Student: A tyrosine sits on a strand of our target, with an arginine on one side and an alanine and a leucine on the other. The protein is a carboxypeptidase regulatory-like domain-containing protein from Thaumasiovibrio.

The target sequence is: MFGFKTITLSAMILASTAAFADIRVTDDHTGLWVKVEDSAGQPDAGAKVMITNLPQNRTVYTTNDSGRVFIPISLPSSRSVKLEAVTSDGEELSRYALFSTSND

Our helical minibinder starts as: SKKIRKKIIDLAIKIIEYLLPEKKDKEKANDALSEAVELIEEIFSDEMKEKVLNKIVEVAFRAAKKSKYYFKKHKKKYRKIFSKILDEMEKLQ

Modelled complex:
């Protein structure tokens, strides 16, 4: 009977990992480290990423072979930023993330 | 609507807690922010959403710049500040 519980847990884990493409973000006070994952949970190389709520930074960035890109930011104060991405297979993603200056 | 407002305020408090110097968990702060955005979108227009979010984040960073002791002592004050932000922004739309 122990295999019944193990199978259920494994099925839940597999369903979670196959659910959705995602944008993961952290900042280092000089910009945002962005990672894009496809709907299979794999790094999405060639994804297009843009900050859409900073008019002075409208550059489209492209993720590398590890699904990562760095977006430089220079702002006078900390704030939320909105990221929009298009995966290499055309899925549109968006999320908000925090950017903090070195004083925060 | 009152239930949603309370959840937004709870999430704003969580953002401060994750940003405190003793924790510095930016990924969990970003997750709480994302949850708050979803709830803010239920109450506010797209234009007002950005203003609400910016105010919440401004207060959260300022609060997290203080100590954990100061935050715990003034937690009710911060909840009132977030409630007032939501009230005033809702009146403006």
């Amino acid at each position: 009977m122990f295999g019944f519980k193990t199978i259920t847990l494994s099925a839940m884990i597999l369903a979670s990992t196959a659910a959705f493409a995602d944008i993961r973000v952290t900042d280092d006070h000089t910009g945002l480290w962005v990672k894009v994952e496809d709907s299979a949970g794999q790094p999405d190389a060639g994804a297009k990423v843009m900050i859409t709520n900073l008019p002075q930074n409208r550059t489209v960035y492209t993720t590398n072979d590890s699904g990562r890109v760095f977006i430089p930011i220079s702002l006078p104060s900390s704030r939320s930023v909105k990221l929009e991405a298009v995966t290499s297979d055309g899925e549109e993603l968006s999320r908000y993330a925090l950017f903090s200056t070195s004083n925060d | 609507s009152k239930k949603i407002r309370k959840k937004i305020i709870d999430l704003a408090i969580k953002i401060i807690e994750y940003l405190l110097p003793e924790k510095k968990d930016k990924e969990k702060a970003n997750d709480a922010l994302s949850e708050a955005v979803e709830l803010i979108e239920e109450i506010f227009s797209d234009e007002m959403k950005e203003k609400v979010l910016n105010k919440i984040v401004e207060v959260a960073f300022r609060a997290a710049k203080k100590s954990k002791y100061y935050f715990k002592k003034h937690k009710k004050k911060y909840r009132k500040i977030f409630s007032k932000i939501l009230d005033e922004m809702e009146k403006l739309q």

Tutor: All structures and binding effects here are computed, not measured, and may be mistaken. Each candidate alters the parent sequence, meaning the best binder so far.

Student: Binder L33, on helix 2, rests against target Y96, A97 and L98. Would L to R at position 33 improve our hit?

Tutor: No, a large setback is predicted, with no reliable binding pose. This hydrophobic patch probably cannot accommodate a long, charged side chain.

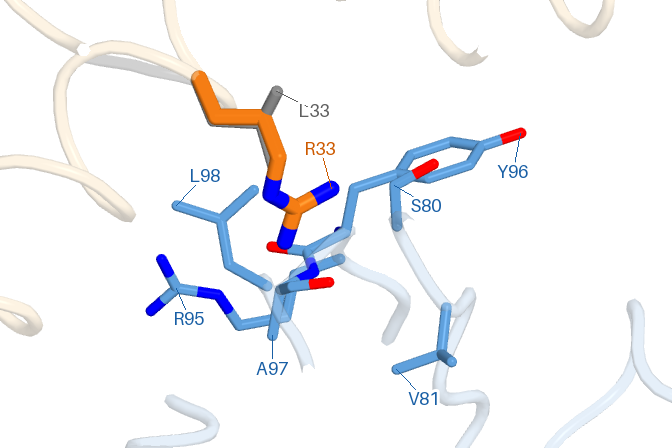
L to R at position 33, overlaid on the parent's pose near target Y96, A97 and L98, with the old side chain gray, the new orange and the target blue. Each close-up shows one of several predicted models, with close polar atoms joined by dashes; the discussion ignores those that don't recur across predictions.

Student: Take E to L at position 27, L to E at 53 and K to L at 65. These residues respectively pair with target R24, pack against Y96 and graze N103 and D104. Should I expect binding to change?

Tutor: Yes, much for the worse in the prediction, and no convincing complex forms. Losing a salt bridge or putting charge against the tyrosine ring could each contribute.

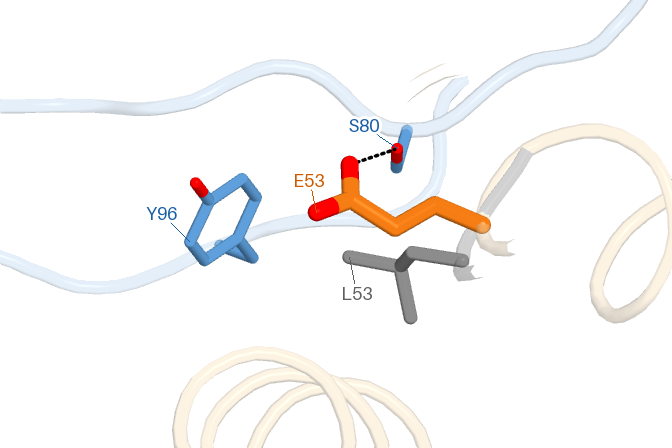
L to E at position 53, with target S80 and Y96.

Student: What happens with L to M at position 19, L to V at 33 and F to I at 61? Both leucines touch target L98, and the phenylalanine spans S78, L98, S100 and D104.

Tutor: Predicted binding gets much weaker. Binder M19 still reaches target L98, but V33 loses it, and I61 touches nothing else. Thinner packing may be responsible, though no substitution is isolated.

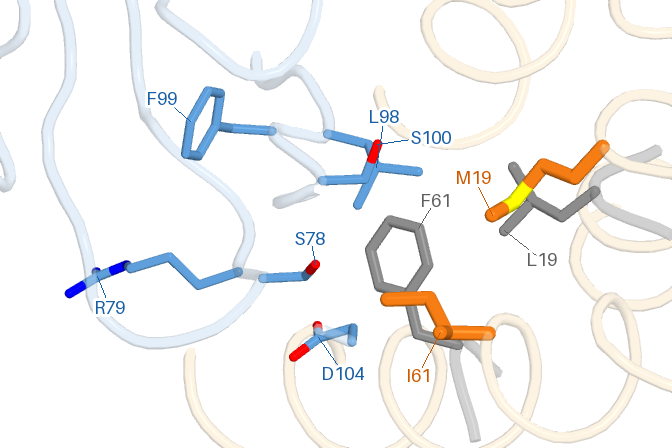
F to I at position 61 and L to M at 19, near target S78, L98, S100 and D104.

Student: Binder E27, D31 and E50 pair with target R24, R95 and R79, and E50 also hydrogen-bonds to target N53 and Y96. Do E to K at position 27, D to E at 31 and E to L at 50 reduce the hold?

Tutor: Yes, the predicted hold falls sharply, leaving no dependable pose. Removing acids that face arginines is a plausible cause.

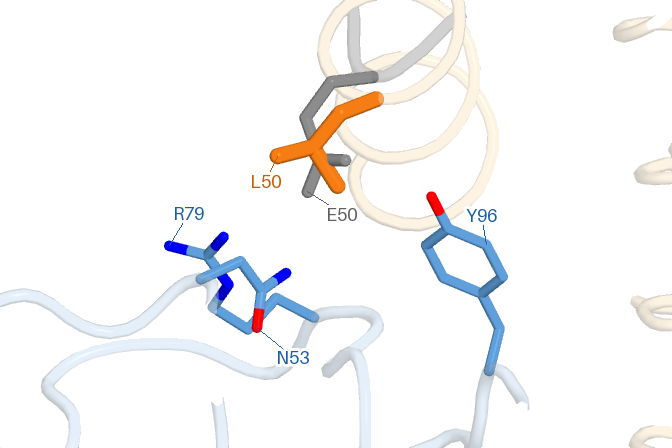
E to L at position 50, with target N53, R79 and Y96.

Student: Binder N30 hydrogen-bonds to the backbone of target V25 and L98. Would N to F at position 30 be an improvement, together with L to A at 33, on the hydrophobic patch, and K to M at 65, at the rim?

Tutor: No, the models show a major setback and no trustworthy pose. Phenylalanine cannot replace the amide's hydrogen bonds, and alanine offers less packing, so either may matter.

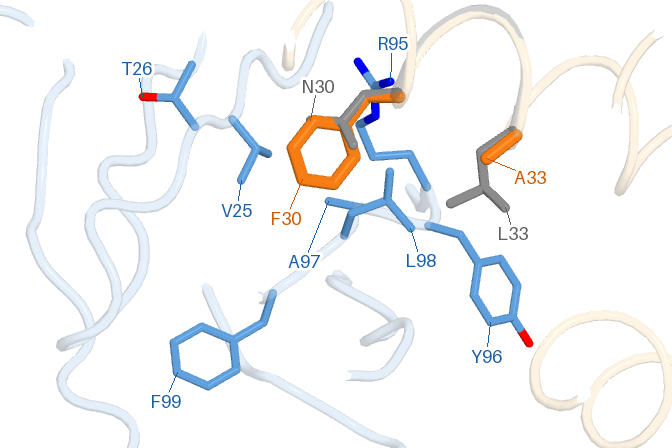
N to F at position 30 and L to A at 33, overlaid on the parent's pose near target V25, Y96 and L98.

Student: On helix 3, binder E50 and L53 meet target Y96, and N54 hydrogen-bonds to target S80. Should I expect E to F at position 50, L to T at 53 and N to Y at 54 to leave binding intact?

Tutor: Expect a change, greatly for the worse, with no credible pose. Bulky rings may fit poorly where the parent makes polar contacts.

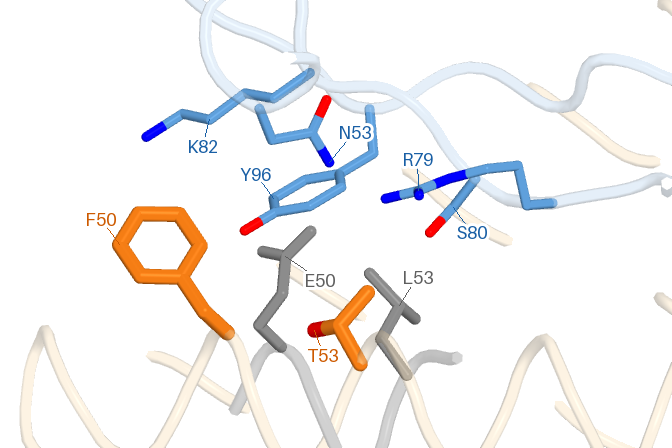
E to F at position 50 and L to T at 53, near target N53, R79 and Y96.

Student: What happens with L to M at position 33, S to P at 34 and L to F at 53? The leucines pack against target Y96, and the serine hydrogen-bonds to R95.

Tutor: Modelled binding gets far weaker, and the pose becomes uncertain. Proline may distort helix 2, but the other substitutions could share the blame.

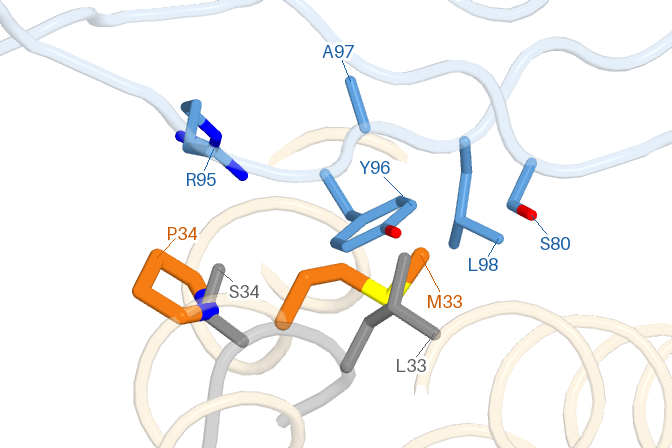
L to M at position 33 and S to P at 34, near target R95, Y96 and L98.

Student: Does K to Y at position 65 alone reduce the hold? That lysine only brushes target N103 and D104.

Tutor: Yes, the predicted hold is reduced. The tyrosine just grazes D104, while binder N54 gains a hydrogen bond to the target's S80 backbone. Perhaps positive charge near the aspartate helps even without close contact.

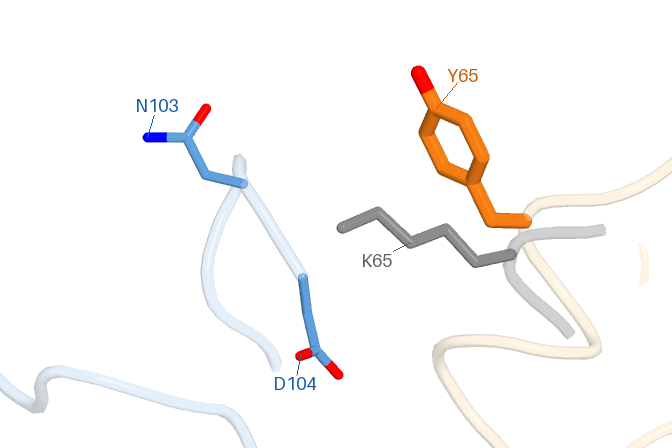
K to Y at position 65, with target N103 and D104.

Student: Would S to N at position 34, where the serine hydrogen-bonds to target R95, improve our hit?

Tutor: Yes, a large predicted improvement, and this becomes the parent sequence. Asparagine packs against target R95 and Y96 and hydrogen-bonds to the Y96 backbone, which its longer reach probably allows. Binder N30's backbone loses its bond to R95, while N54 gains one to the target's S80 backbone.

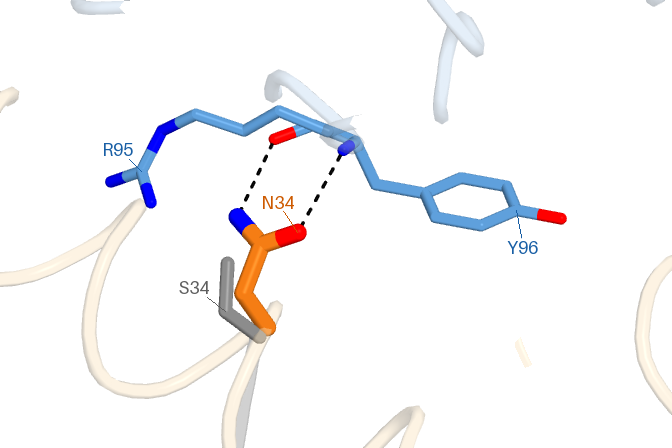
S to N at position 34, with target R95 and Y96.

Student: Consider Y to H at position 18, F to V at 61 and E to A at 90. Only the phenylalanine has steady contacts, with target S78, L98, F99, S100 and D104. Should I expect a change?

Tutor: Yes, a predicted change for the better, and all three carry forward. Valine touches just S78 and S100, and the others still lack steady contacts. The ring seems dispensable, but the contacts don't explain the gain.

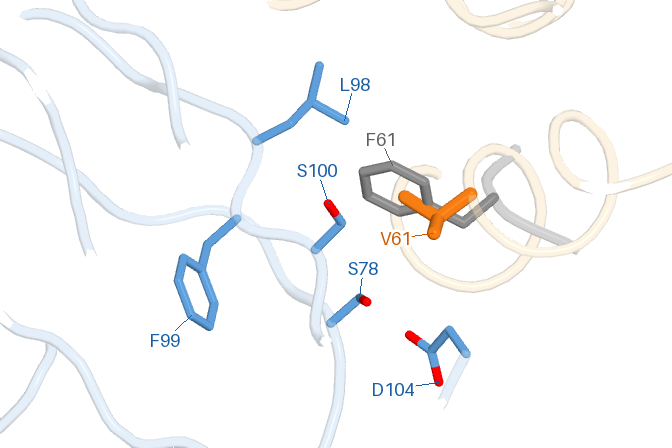
F to V at position 61, near target S78, L98 and S100.

Student: What happens with N to Y at position 30, E to F at 50 and V to L at 61? The old residues respectively bond to the target's V25 and L98 backbone, bond to its N53 and Y96, and touch its S78 and S100.

Tutor: Predicted binding drops steeply, with no settled pose. Again, rings replace hydrogen-bonding side chains and may crowd the interface.

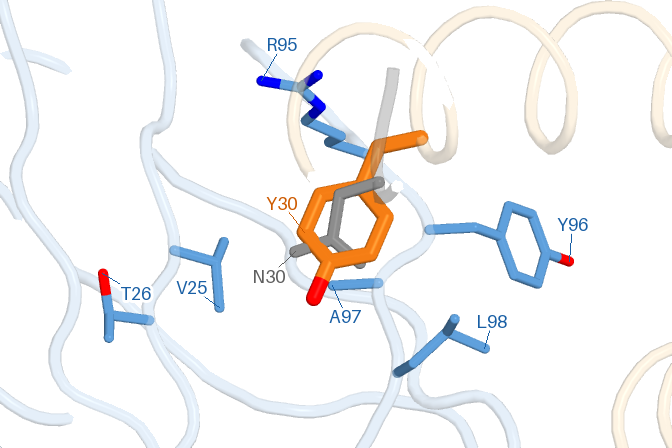
N to Y at position 30, near target V25, A97 and L98.

Student: Do L to V at position 33, V to T at 37 and N to S at 54 reduce the hold? The first two lie against target Y96, and the asparagine touches R79 and bonds to S80.

Tutor: Yes, greatly, in the models. Binder V33 and T37 keep their partners, but S54 retains only a bond from its backbone to target S80. Binder N30 loses its bond to target V25, and E50 its bond to target N53. Despite some new contacts, shorter side chains may unsettle the fit.

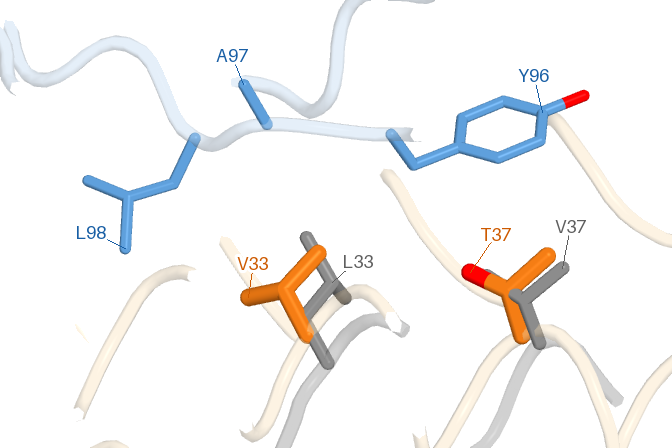
L to V at position 33 and V to T at 37, with target Y96, A97 and L98.

Student: Binder K26 touches target T26 and meets target D27 through a salt bridge and a backbone hydrogen bond. Would K to Q at position 26 be an improvement?

Tutor: No, it's predicted to be a lateral change, so the parent stays. Glutamine keeps the packing and backbone bond, suggesting the salt bridge adds little.

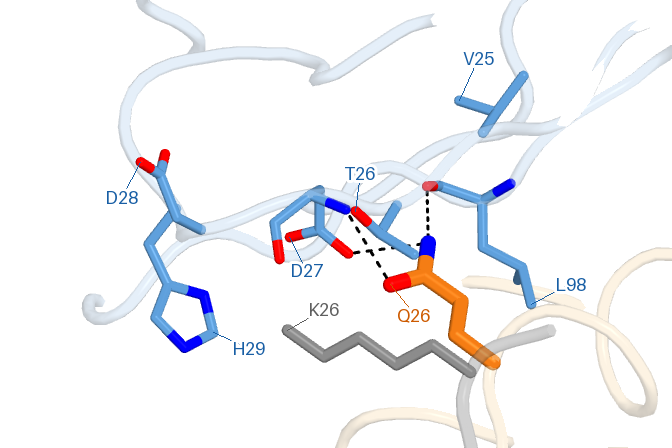
K to Q at position 26, near target T26 and D27.

Student: Binder A29 hardly reaches target L98. Should I expect A to L at position 29 to leave binding intact?

Tutor: No, expect it to become much worse. Leucine does pack against L98, and binder K65 pairs with target D104, but binder N54, V57 and V61 lose packing against target R79, S80 and S100 respectively. The extra bulk may push helix 3 out of place.

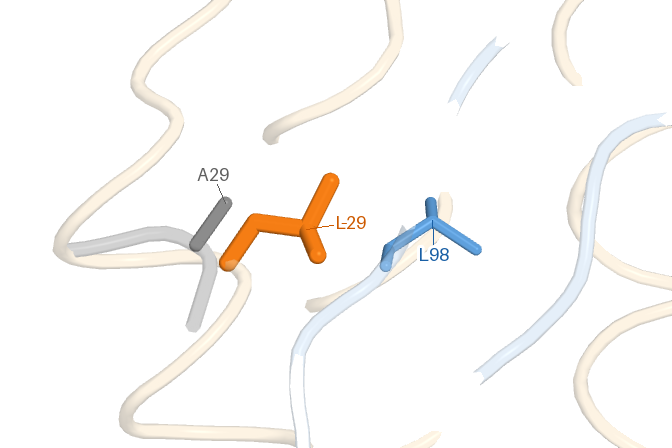
A to L at position 29, with target L98.

Student: What happens with L to I at position 53, V to S at 57 and V to A at 61? In order, they touch target Y96; R79, S80 and L98; and S78 and S100.

Tutor: Predicted binding is roughly unchanged, and we keep the parent. Binder I53 stays on Y96, S57 keeps only S80, and A61 shifts to L98. A new salt bridge from binder K65 to target D104 may offset hydrogen bonds lost by binder E50 and N54.

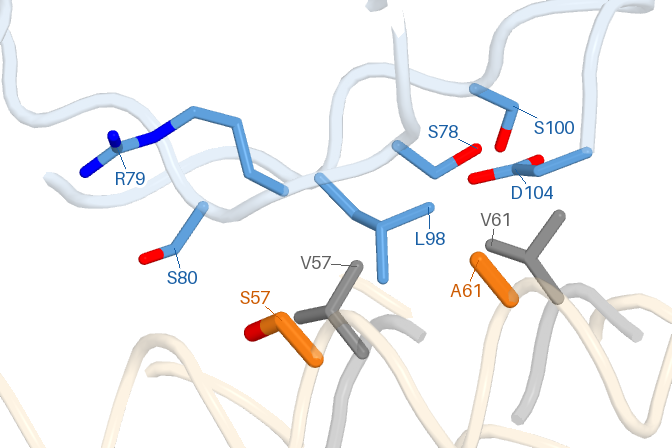
V to S at position 57 and V to A at 61, near target S78, S80 and L98.

Student: Do P to A at position 21, K to Q at 26 and E to R at 58 reduce the hold? The loop proline has no steady contact, the lysine pairs with target D27, and the glutamate skims target S78.

Tutor: No, the predicted hold becomes firmer, giving a new parent sequence. Binder R58 and R62 both form salt bridges with target D104. Q26 bonds to target D27 and the L98 backbone, while A21 stays clear. Since glutamine alone made little difference, the charge reversal is a plausible contributor, though it isn't isolated.

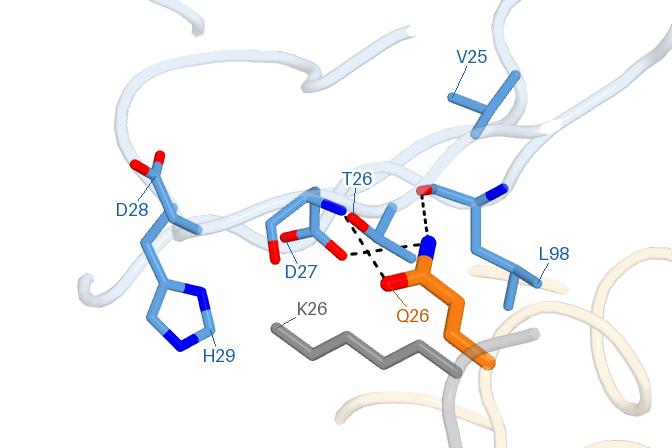
K to Q at position 26, near target T26, D27 and L98.

Student: Would L to E at position 19, N to H at 30 and L to W at 53 improve our hit? They currently graze target L98, bond to the V25 and L98 backbone, and pack against Y96, respectively.

Tutor: No, a large setback is predicted. Histidine keeps the backbone bonds, tryptophan adds a bond to target S80, and glutamate packs against L98. Yet binder Q26 loses bonds to target D27 and L98, and E50 its bond to target Y96. Added bulk may displace those neighbours, and charge beside a leucine could also hurt.

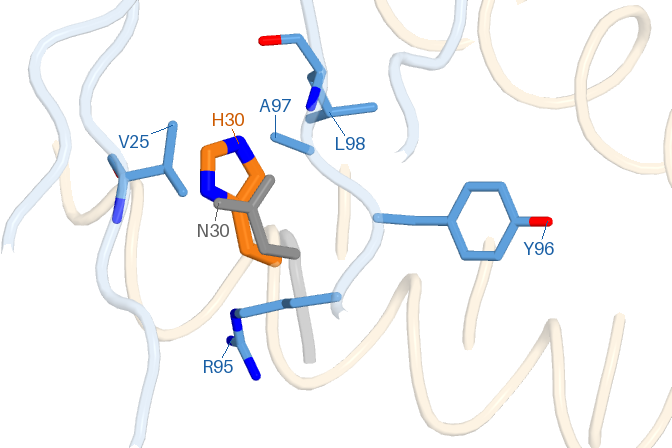
N to H at position 30, near target V25, A97 and L98.

Student: Take L to M at position 53, V to Q at 61 and K to Y at 65. The leucine touches target Y96, the valine S78 and S100, and the lysine now bonds to the T101 and D104 backbone. Should I expect a change?

Tutor: Yes, for the worse, according to the models. Binder M53 and Q61 keep their partners, but Y65 loses D104. That fits the earlier cost of this substitution alone.

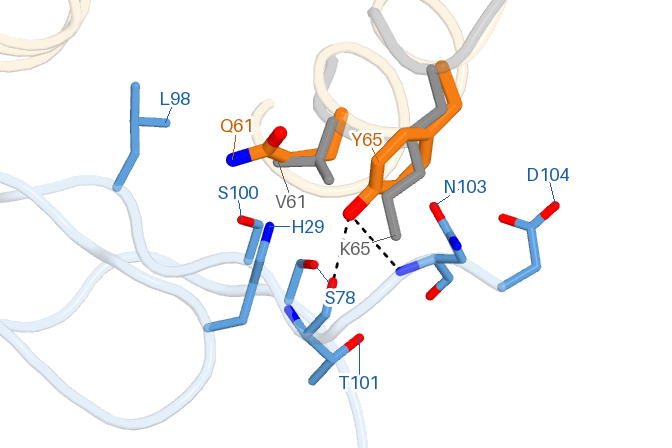
V to Q at position 61 and K to Y at 65, near target S78, S100, T101 and D104.

Student: Which design comes out best overall?

Tutor: The current parent, carrying H18, A21, Q26, N34, R58, V61 and A90. It is predicted to bind far better than the start, with a confidently modelled interface.

Its sequence is: SKKIRKKIIDLAIKIIEHLLAEKKDQEKANDALNEAVELIEEIFSDEMKEKVLNKIVRVAVRAAKKSKYYFKKHKKKYRKIFSKILDEMAKLQ

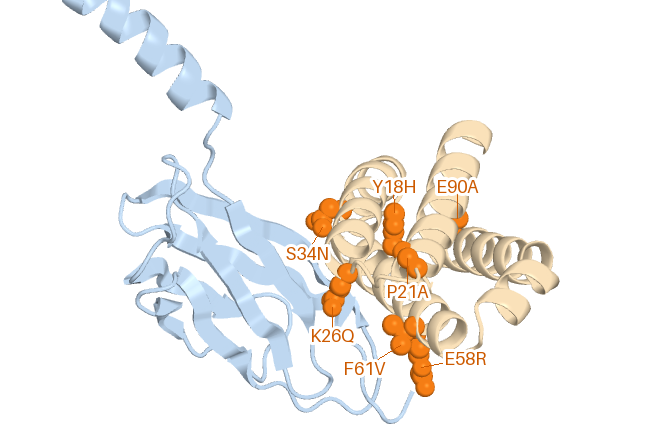
The final complex, with the target pale blue, the binder pale orange and side chains that differ from the start as orange spheres.

Student: So what does this target want from a binder?

Tutor: The predictions favor hydrophobic packing on target Y96, A97 and L98, supplied by binder L33, V37, L53 and V57. Around that, they favor amides that hydrogen-bond to target backbone: binder N30, N54 and especially N34, the clearest single gain. Binder positions 27, 31 and 50 carry acids, meeting target R95 and Y96, while R58, R62 and K65 bring positive charge toward target D104. Position 26 accepts lysine or glutamine, and 61 can be small.

They disfavor arginine at binder position 33, leucine's bulk at 29 and tyrosine at 65. Rings at 30 or 50 and proline at 34 also look risky, though those appear only alongside other substitutions.